The target is a heavy-metal-associated domain-containing protein from Chitinophaga, or possibly one domain of it.

Target sequence: MKNQIFNVPTMKSAHCQATVTKAIEAVEGAGIQHIGPGTVTVTLASDDLQETVFTAIEKAGYRVHLNEQ

Starting antibody Fv: VH: QVQLQQSGAELARPGASVKLSCKASGYTFTDYFINWVKQRTGQGLEWIGEIYPKDGDAYYNEKFKGKATLTADKSSSTAYMQLSSLTSEDSAVYFCTREEFSERRPEYGLDYWGQGTLVTVSA VL: QAVVTQESALTTSPGETVTLTCRSSTGAEDIEFLGNWVQEKPDHLFTGLIGGGFRRRPGVPARFSGSLIGDKAALTITGAQTEDEAIYFCALRHLGVLVFGGGTKLTVL

Predicted complex (target, then binder):
């Protein structure tokens, strides 16, 4: 299990956070540790799920970037 | 009417730095990403990076990390790109372009483009 | 890294229908949602044409349309005009990186 921070600068409102939550929760092996305006921390069962989560957020309509930390 | 007005041509020596500007008008500057694109003669387009003026956060193509620095000034609705440690490989036309992107719709595309800024690096 | 492939050149005539294609190494679905089409005319005049979901930008002539054809994205010009002579780029954002195709030079004779 690994925690990965995603920057989602266009996700500010509670509605946006709920939409991103649903997109991430649809990915098997991914769970939300924390979500707030502009960021989400995702628990990943394996490292290869990182790209799957990234793309799921993008296709939900949000710009996403990886936190380098 | 949306417009991106870029600064004038630059002539520089190797090792110098230049700072290019992109002044936006006709829309809410802080609501849209500004992307920067490089075009060398006879070569295609290369994405340098983007900046979200609302937060000032910039994101880079790995190839251009350390080469390009993106900033934005909300008060003047102007985006900037600084190119450092110039070499002949940096000689190109550089464009700023607005990416239509909203919380309700994914990327609508690179809709408006600046006129380009020619950078020439010569010994 | 994603690779975006386009025809290097196509020739058409005024009034003809022409289709430009764009293939992504990441698959056609990515082009539909995260891709776009841009036109370059002489003296570096760039204009966005088609955005995500193949949505035509406001003000772009209705003769331009985007679609999927098999595993490729397509830009179709129905009834090409001489002013459509230009270079057309397909662009795709993949994992945060914006990737351009090599561009298709369209000649209208």
């Amino acid at each position: 299990m690994k925690n990965q921070i995603f920057n989602v600068p266009t996700m500010k409102s509670a509605h946006c956070q709920a939409t991103v939550t649903k997109a991430i929760e649809a990915v098997e092996g991914a769970g939300i540790q924390h979500i707030g305006p502009g960021t989400v921390t995702v628990t990943l069962a394996s490292d290869d799920l990182q790209e799957t989560v990234f793309t799921a957020i993008e296709k939900a309509g949000y710009r996403v970037h990886l936190n380098e930390q | 009417q949306v417009q991106l007005q870029q600064s004038g041509a630059e002539l520089a020596r190797p090792g110098a730095s230049v700072k290019l500007s992109c002044k936006a008008s006709g829309y809410t500057f802080t609501d849209y990403f500004i992307n920067w694109v490089k075009q060398r003669t006879g070569q295609g387009l290369e994405w340098i990076g983007e900046i979200y003026p609302k937060d000032g956060d910039a994101y880079y193509n790995e190839k251009f990390k350390g080469k390009a620095t993106l900033t934005a000034d909300k008060s003047s609705s102007t985006a900037y790109m600084q190119l450092s440690s110039l070499t002949s490989e940096d000689s190109a036309v550089y464009f700023c372009t607005r990416e239509e992107f909203s919380e309700r719709r994914p990327e609508y595309g690179l809709d408006y483009w600046g006129q380009g800024t020619l950078v020439t690096v010569s010994a | 890294q994603a690779v975006v492939t386009q025809e290097s050149a196509l020739t058409t005539s005024p009034g003809e229908t022409v289709t430009l294609t764009c293939r992504s190494s990441t698959g056609a679905e990515d082009i539909e949602f995260l891709g776009n089409w841009v036109q370059e005319k002489p003296d570096h005049l760039f204009t966005g044409l088609i955005g995500g979901g193949f949505r035509r930008r406001p003000g772009v002539p209705a003769r331009f349309s985007g679609s999927l054809i098999g595993d490729k994205a397509a830009l179709t010009i129905t009834g090409a005009q001489t002013e459509d002579e230009a270079i057309y780029f397909c662009a795709l954002r993949h994992l945060g990186v914006l990737v351009f195709g090599g561009g298709t030079k369209l000649t209208v004779l």

The site spans helical residues E51, F54, T55, E58 and K59, strand residue N7, and loop residues including P9, T10, G61, Y62, R63 and H65. Binder residues are marked VH or VL and numbered sequentially along each chain, while unmarked residues belong to the target. Every structure and outcome here is computed, and nothing has been measured. Each variant is built on the current lead and compared with it.

Problem. VL L95, in CDR-L3, rests against E51 and F54. What does the swap L95W do?

Solution. The variant scores below the starting design, which remains the lead. No reliable pose emerges, so its contacts are unknown. Tryptophan may be too bulky for this spot on the helix.

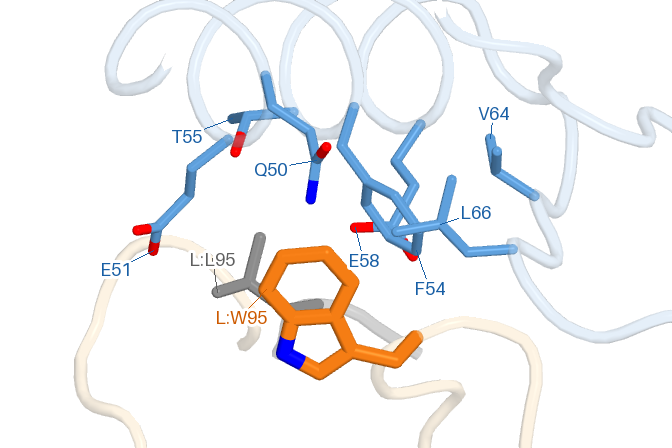
VL L95W near target E51, F54 and E58, with the old side chain gray, the new one orange and target residues blue. Throughout, dashed lines are the polar contacts of just the one model drawn; the description keeps to bonds found in a majority of the models.

Problem. VH D57, in CDR-H2, has no stable contact with the target. How does D57S fare?

Solution. The calculation favors it, and it becomes the current lead. Serine only grazes P9, so the benefit may come from removing a charge beside a nonpolar ring.

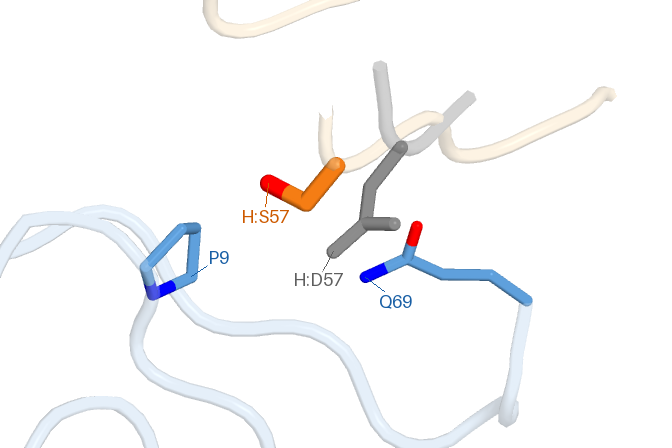
VH D57S with target P9 and Q69.

Problem. VH Y52, also in CDR-H2, lies against P9 and T10. What follows from Y52N?

Solution. The swap is predicted to weaken binding and is dropped. Asparagine just brushes P9. VH E103 gains contact with C16 and VL L95 a backbone hydrogen bond to E58, but these apparently cannot replace an aromatic face against proline.

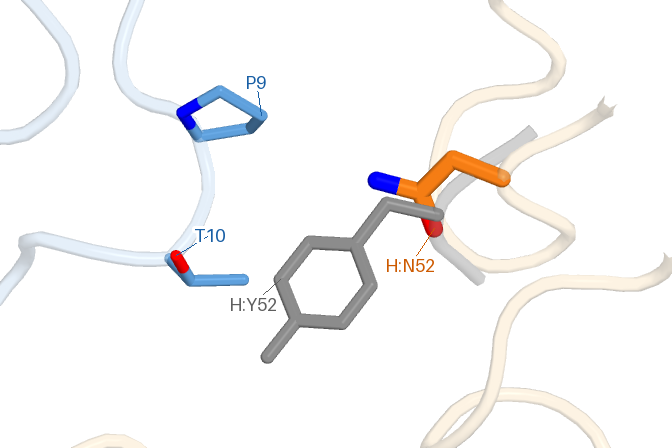
VH Y52N with target P9 and T10.

Problem. Return to VL L95 and its contacts with E51 and F54. What is the effect of L95G?

Solution. This variant scores far below the lead and yields no dependable pose. Glycine offers F54 no side chain and loosens the loop, either of which could undermine docking.

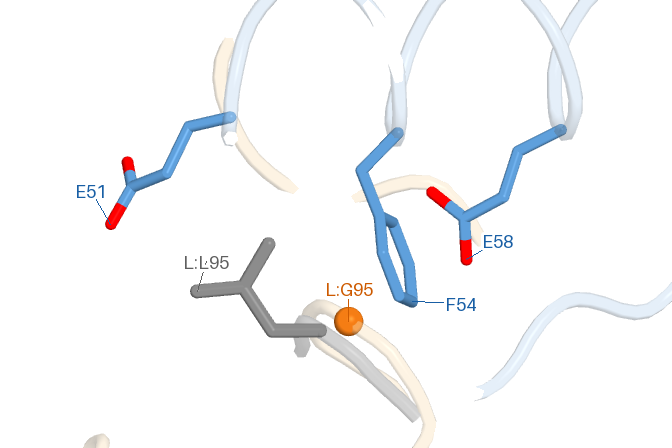
VL L95G, laid onto the earlier design's pose, with target E51, F54 and E58.

Problem. VH Y52 covers P9 and T10. How does Y52A compare?

Solution. It is inferior by the score and is set aside. Alanine makes no lasting contact, although VH Y108 now hydrogen-bonds to the Y62 backbone and VL L95 to E58. As with asparagine, the likely cost is the lost ring.

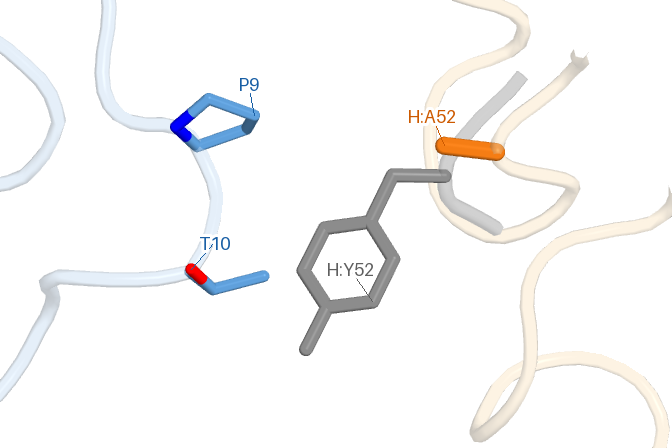
VH Y52A with target P9 and T10.

Problem. VH R105, in CDR-H3, lightly touches K59 and G61. What happens with R105K?

Solution. The score is essentially unchanged, and the lead keeps arginine. Lysine preserves the charge without any regular target contact, suggesting that the original light touches matter little.

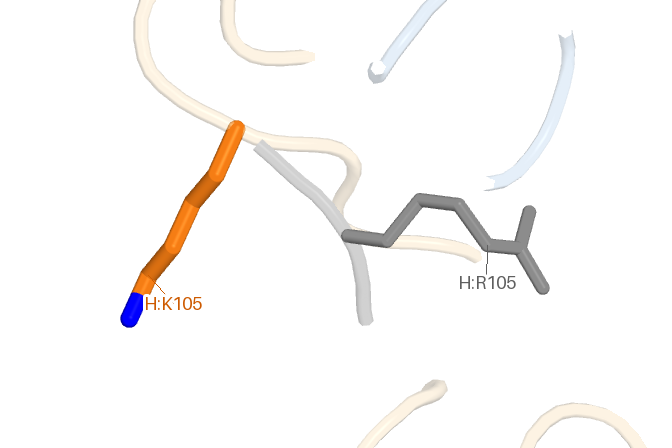
VH R105K, with the old binder laid onto the new pose and no target residue close enough to draw.

Problem. VL F33, in CDR-L1, has no consistent target contact. What does F33R do?

Solution. It is predicted to strengthen binding and is carried forward. Arginine forms a salt bridge with E58 and lies along K59. Pairing with the glutamate probably outweighs the repulsion from that lysine.

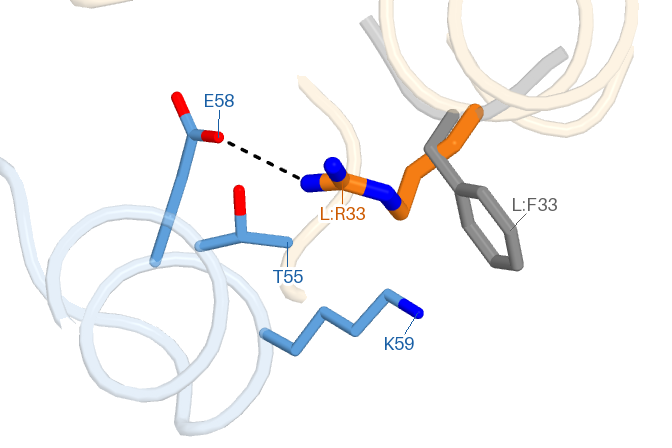
VL F33R with target T55, E58 and K59.

Problem. VH R104, in CDR-H3, makes no sustained contact with the target. Where does R104G rank?

Solution. It scores about level with the lead and is not adopted. Glycine skims A60 and G61. The arginine seems dispensable, though removing it alone brings no clear benefit.

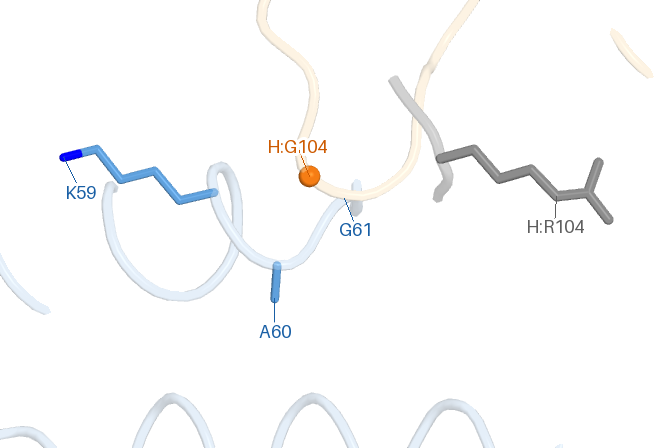
VH R104G, with the old binder laid onto the new pose, near target K59, A60 and G61.

Problem. VH E99, in CDR-H3, forms a salt bridge with R63. What comes of E99Y?

Solution. The calculation disfavors the swap, so glutamate stays. Tyrosine leans on R63 but cannot balance its charge, which is the likely drawback. Contacts of VH D55 with K12 and VH Y108 with R63 also disappear, and VL R33 is no longer close to K59.

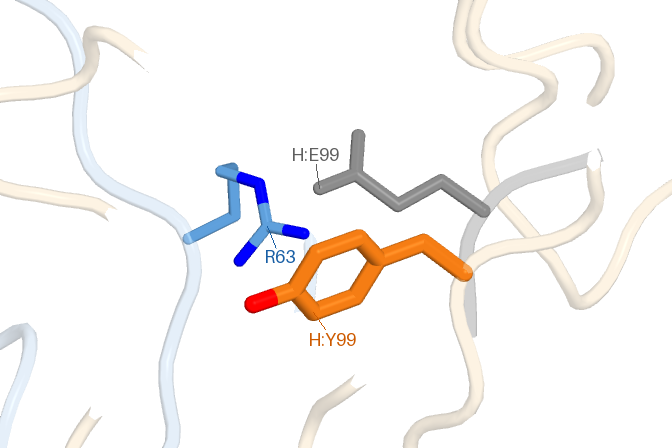
VH E99Y with target R63.

Problem. VL R93, in CDR-L3, sits against R63, bringing two positive charges together. How does R93I fare?

Solution. It scores far below the lead and is discarded. Isoleucine makes only glancing contact with E58 and R63. Arginines can stack despite their charge, particularly with acids nearby, so the long side chain may contribute more through packing than it costs in repulsion.

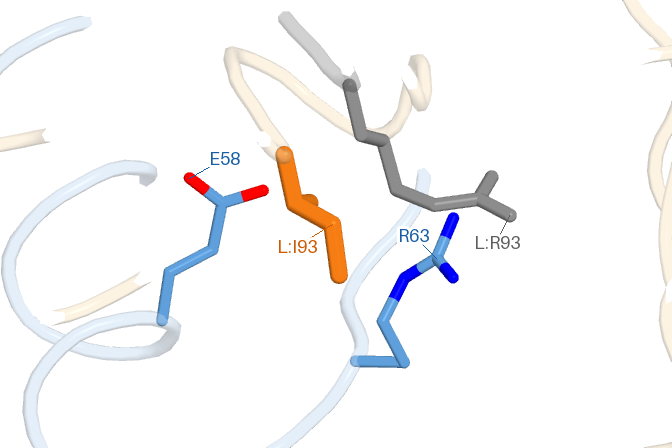
VL R93I with target E58 and R63.

Problem. One variant combines VH E100Y, E103G and R104G in CDR-H3 with VL E29D in CDR-L1. In the lead, VH E100 and VH R104 have no stable target contacts, VH E103 touches and hydrogen-bonds to Y62, and VL E29 forms a salt bridge with K59. What is the joint effect?

Solution. The combination is superior by the score, and all four swaps enter the lead. VH Y100 makes no regular contact, both glycines graze G61, and VL D29 keeps the bridge to K59. The glycines might help the loop settle, but no single swap can be credited, and VH R104G alone made little difference.

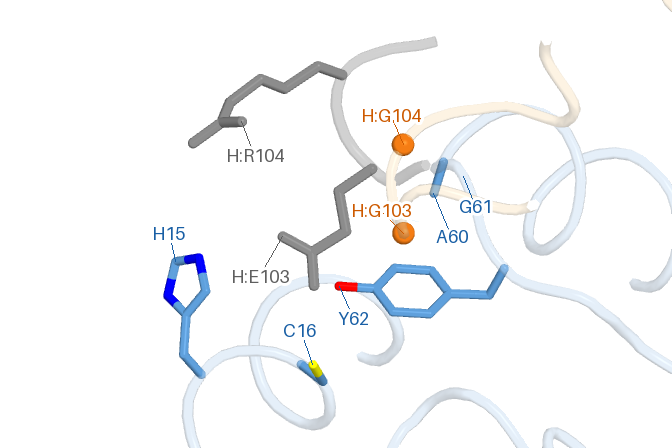
VH E103G and R104G with target H15, C16, A60, G61 and Y62.

Problem. VH E99 pairs with R63. What is the result of E99G?

Solution. Binding is predicted to weaken, and the lead stands. Glycine has no dependable contact with the target. Since tyrosine also scores lower here, the shared loss of negative charge is the simplest explanation.

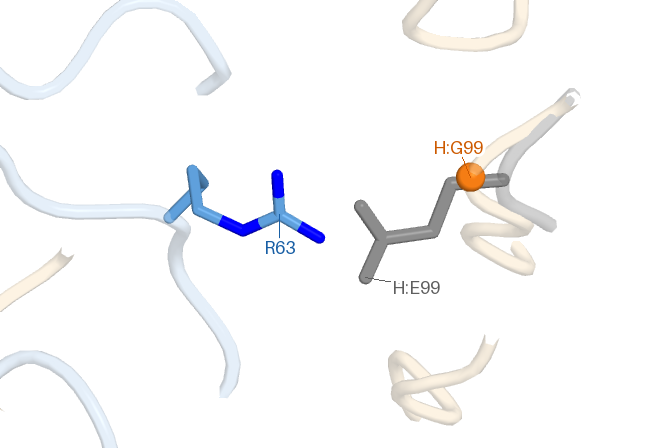
VH E99G with target R63.

Problem. VL L95 still lies against E51 and F54. How does L95H compare?

Solution. It is strongly disfavored by the calculation, so leucine stays. Histidine touches both residues and even adds a hydrogen bond to E51, so the contacts alone do not explain the drop. Together with the tryptophan and glycine results, this suggests a need for a medium-sized, nonpolar side chain.

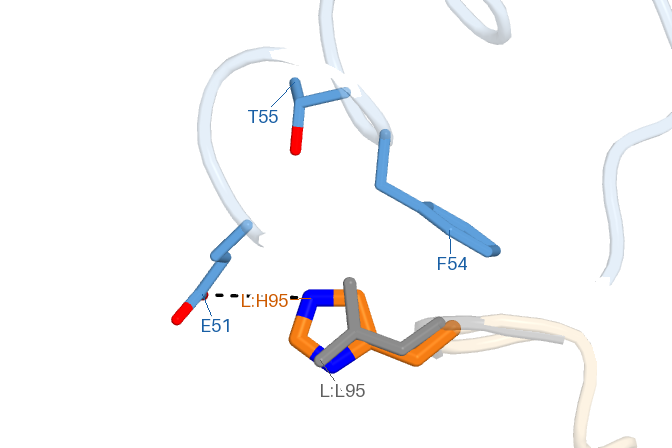
VL L95H with target E51, F54 and T55.

Problem. VH D55, in CDR-H2, just brushes P9. What does D55G do?

Solution. The variant scores above the lead and replaces it. Glycine has no persistent target contact, while VH F101 gains contact with E58 and VL D29 loses its bridge to K59. Shedding another acid near P9, or easing the turn of the loop, may account for the gain.

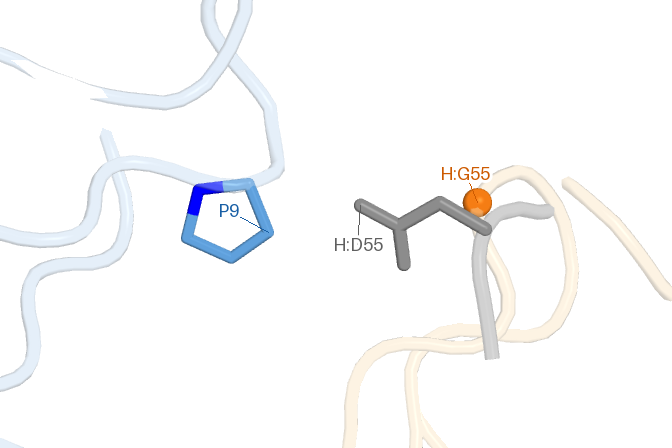
VH D55G with target P9.

Problem. VL R33 pairs with E58 and lies along the like-charged K59. What happens when R33F restores the starting residue?

Solution. The reversal is predicted to weaken binding greatly and is rejected. Phenylalanine touches K59, but the E58 bridge is gone and the pose shifts. VL D30 gains a bridge to K59 and VL G96 a backbone hydrogen bond to E58. Meanwhile VH F33 loses its packing with P9, VH E50 with H65, and VH Y59 with N7. The arginine therefore seems to help position the whole Fv.

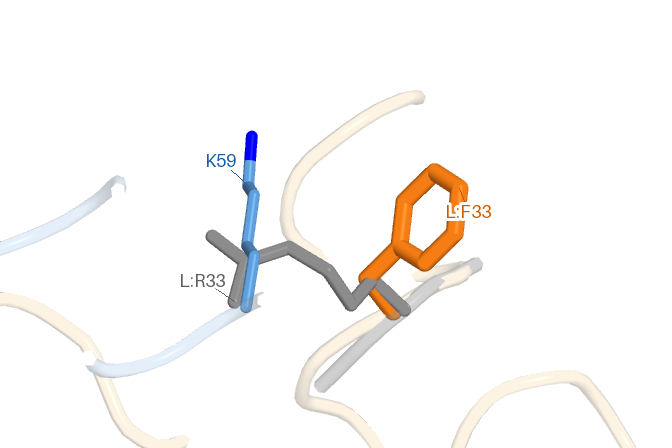
VL R33F, with the old binder laid onto the new pose, near target K59.

Problem. Consider VH E50Q, Y59L and G104N together with VL L95K. In CDR-H2, VH E50 forms a salt bridge with R63 and touches and hydrogen-bonds to H65, while VH Y59 covers N7, P9, H65 and N67. VH G104 skims E58, K59 and G61, and VL L95 meets E51 and F54. How does this set fare?

Solution. It is far inferior by the score, and none of it is kept. VH Q50 hydrogen-bonds to R63 and H65 without a salt bridge, VH L59 reaches only H65, and VH N104 has no stable contact. VL K95 pairs with E51 but leaves F54. VH S57 gains contacts with P9 and H65, while VL R33 moves off K59. Lost charge pairing and reduced packing are both plausible causes, but the swaps cannot be judged separately.

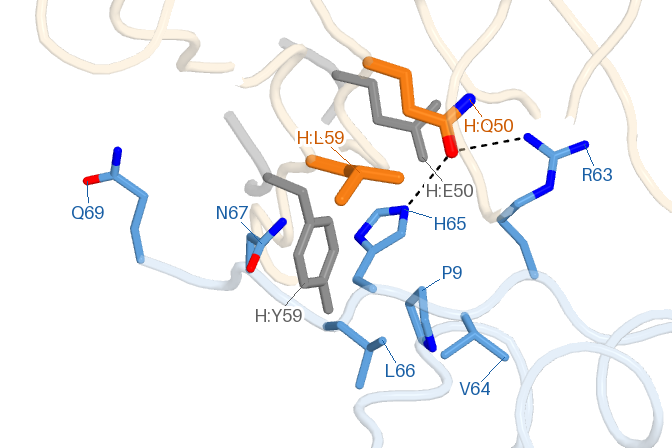
VH Y59L and E50Q with target residues including P9, R63, H65 and N67.

Problem. VH Y52 rests on P9 and T10. What is the effect of Y52W?

Solution. The calculation disfavors it, so tyrosine stays. Tryptophan keeps both contacts, but VH F101 loses touch with G61. The larger ring may disturb the neighboring fit, which would make size important here as well as aromatic character.

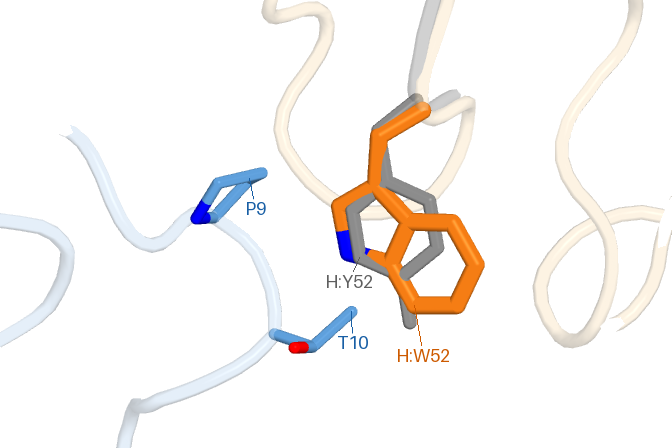
VH Y52W with target P9 and T10.

Problem. VH S102, in CDR-H3, has no regular contact with the target. Where does S102V rank?

Solution. It scores far below the lead and is not kept. Valine makes no lasting contact either, but the adjacent VH F101 leaves E58 and G61 and picks up T10, and VH E50 loses its packing with H65. A branched side chain may reshape the loop that holds the phenylalanine.

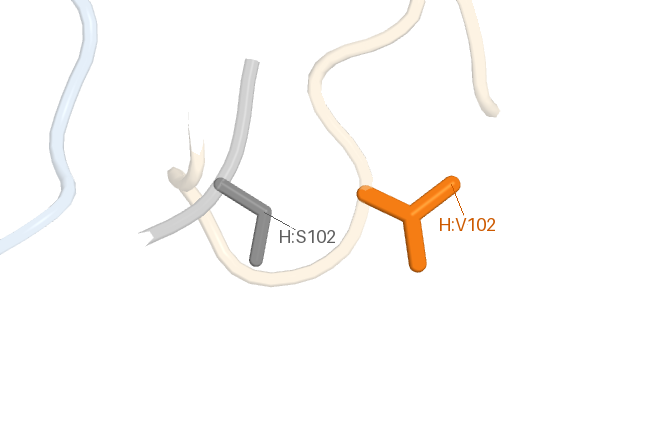
VH S102V, with the old binder laid onto the new pose and no target residue close enough to draw.

The best design overall carries VH D55G, D57S, E100Y, E103G and R104G, with VL E29D and F33R. It scores far above the start, and its interface is predicted with confidence.

Final sequence: VH: QVQLQQSGAELARPGASVKLSCKASGYTFTDYFINWVKQRTGQGLEWIGEIYPKGGSAYYNEKFKGKATLTADKSSSTAYMQLSSLTSEDSAVYFCTREYFSGGRPEYGLDYWGQGTLVTVSA VL: QAVVTQESALTTSPGETVTLTCRSSTGADDIERLGNWVQEKPDHLFTGLIGGGFRRRPGVPARFSGSLIGDKAALTITGAQTEDEAIYFCALRHLGVLVFGGGTKLTVL

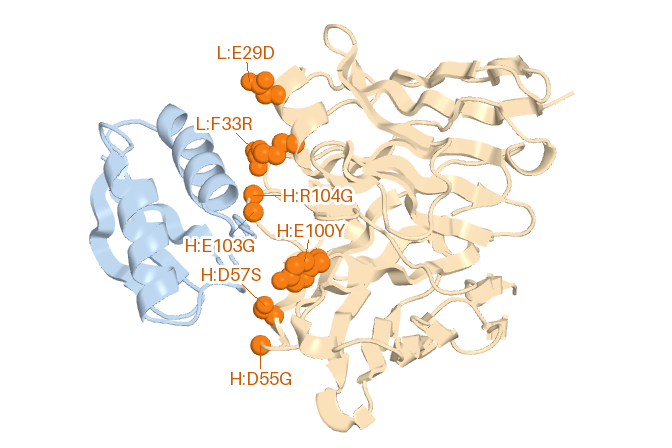
The final complex, with the target pale blue, the binder pale orange and side chains that differ from the start as orange spheres.

Against this target, the predictions favor surrounding R63 with the acids VH E50 and E99, the rings of VH F33 and F101, and the long side chain of VL R93. On the helix, they favor arginine at VL 33 to pair with E58, which VL L34 also touches, and leucine at VL 95 against E51 and F54. Tyrosine suits VH 52 over P9 and T10, while VH Y59 extends the modelled contact to N7, H65 and N67. Small, uncharged residues are preferred to aspartate at VH 55 and 57.

The calculations argue against removing the charge at VH 99 or VL 33, shrinking or enlarging VH Y52, replacing VL L95, or putting valine at VH 102. They also caution against removing VL R93 merely because it sits beside another positive charge.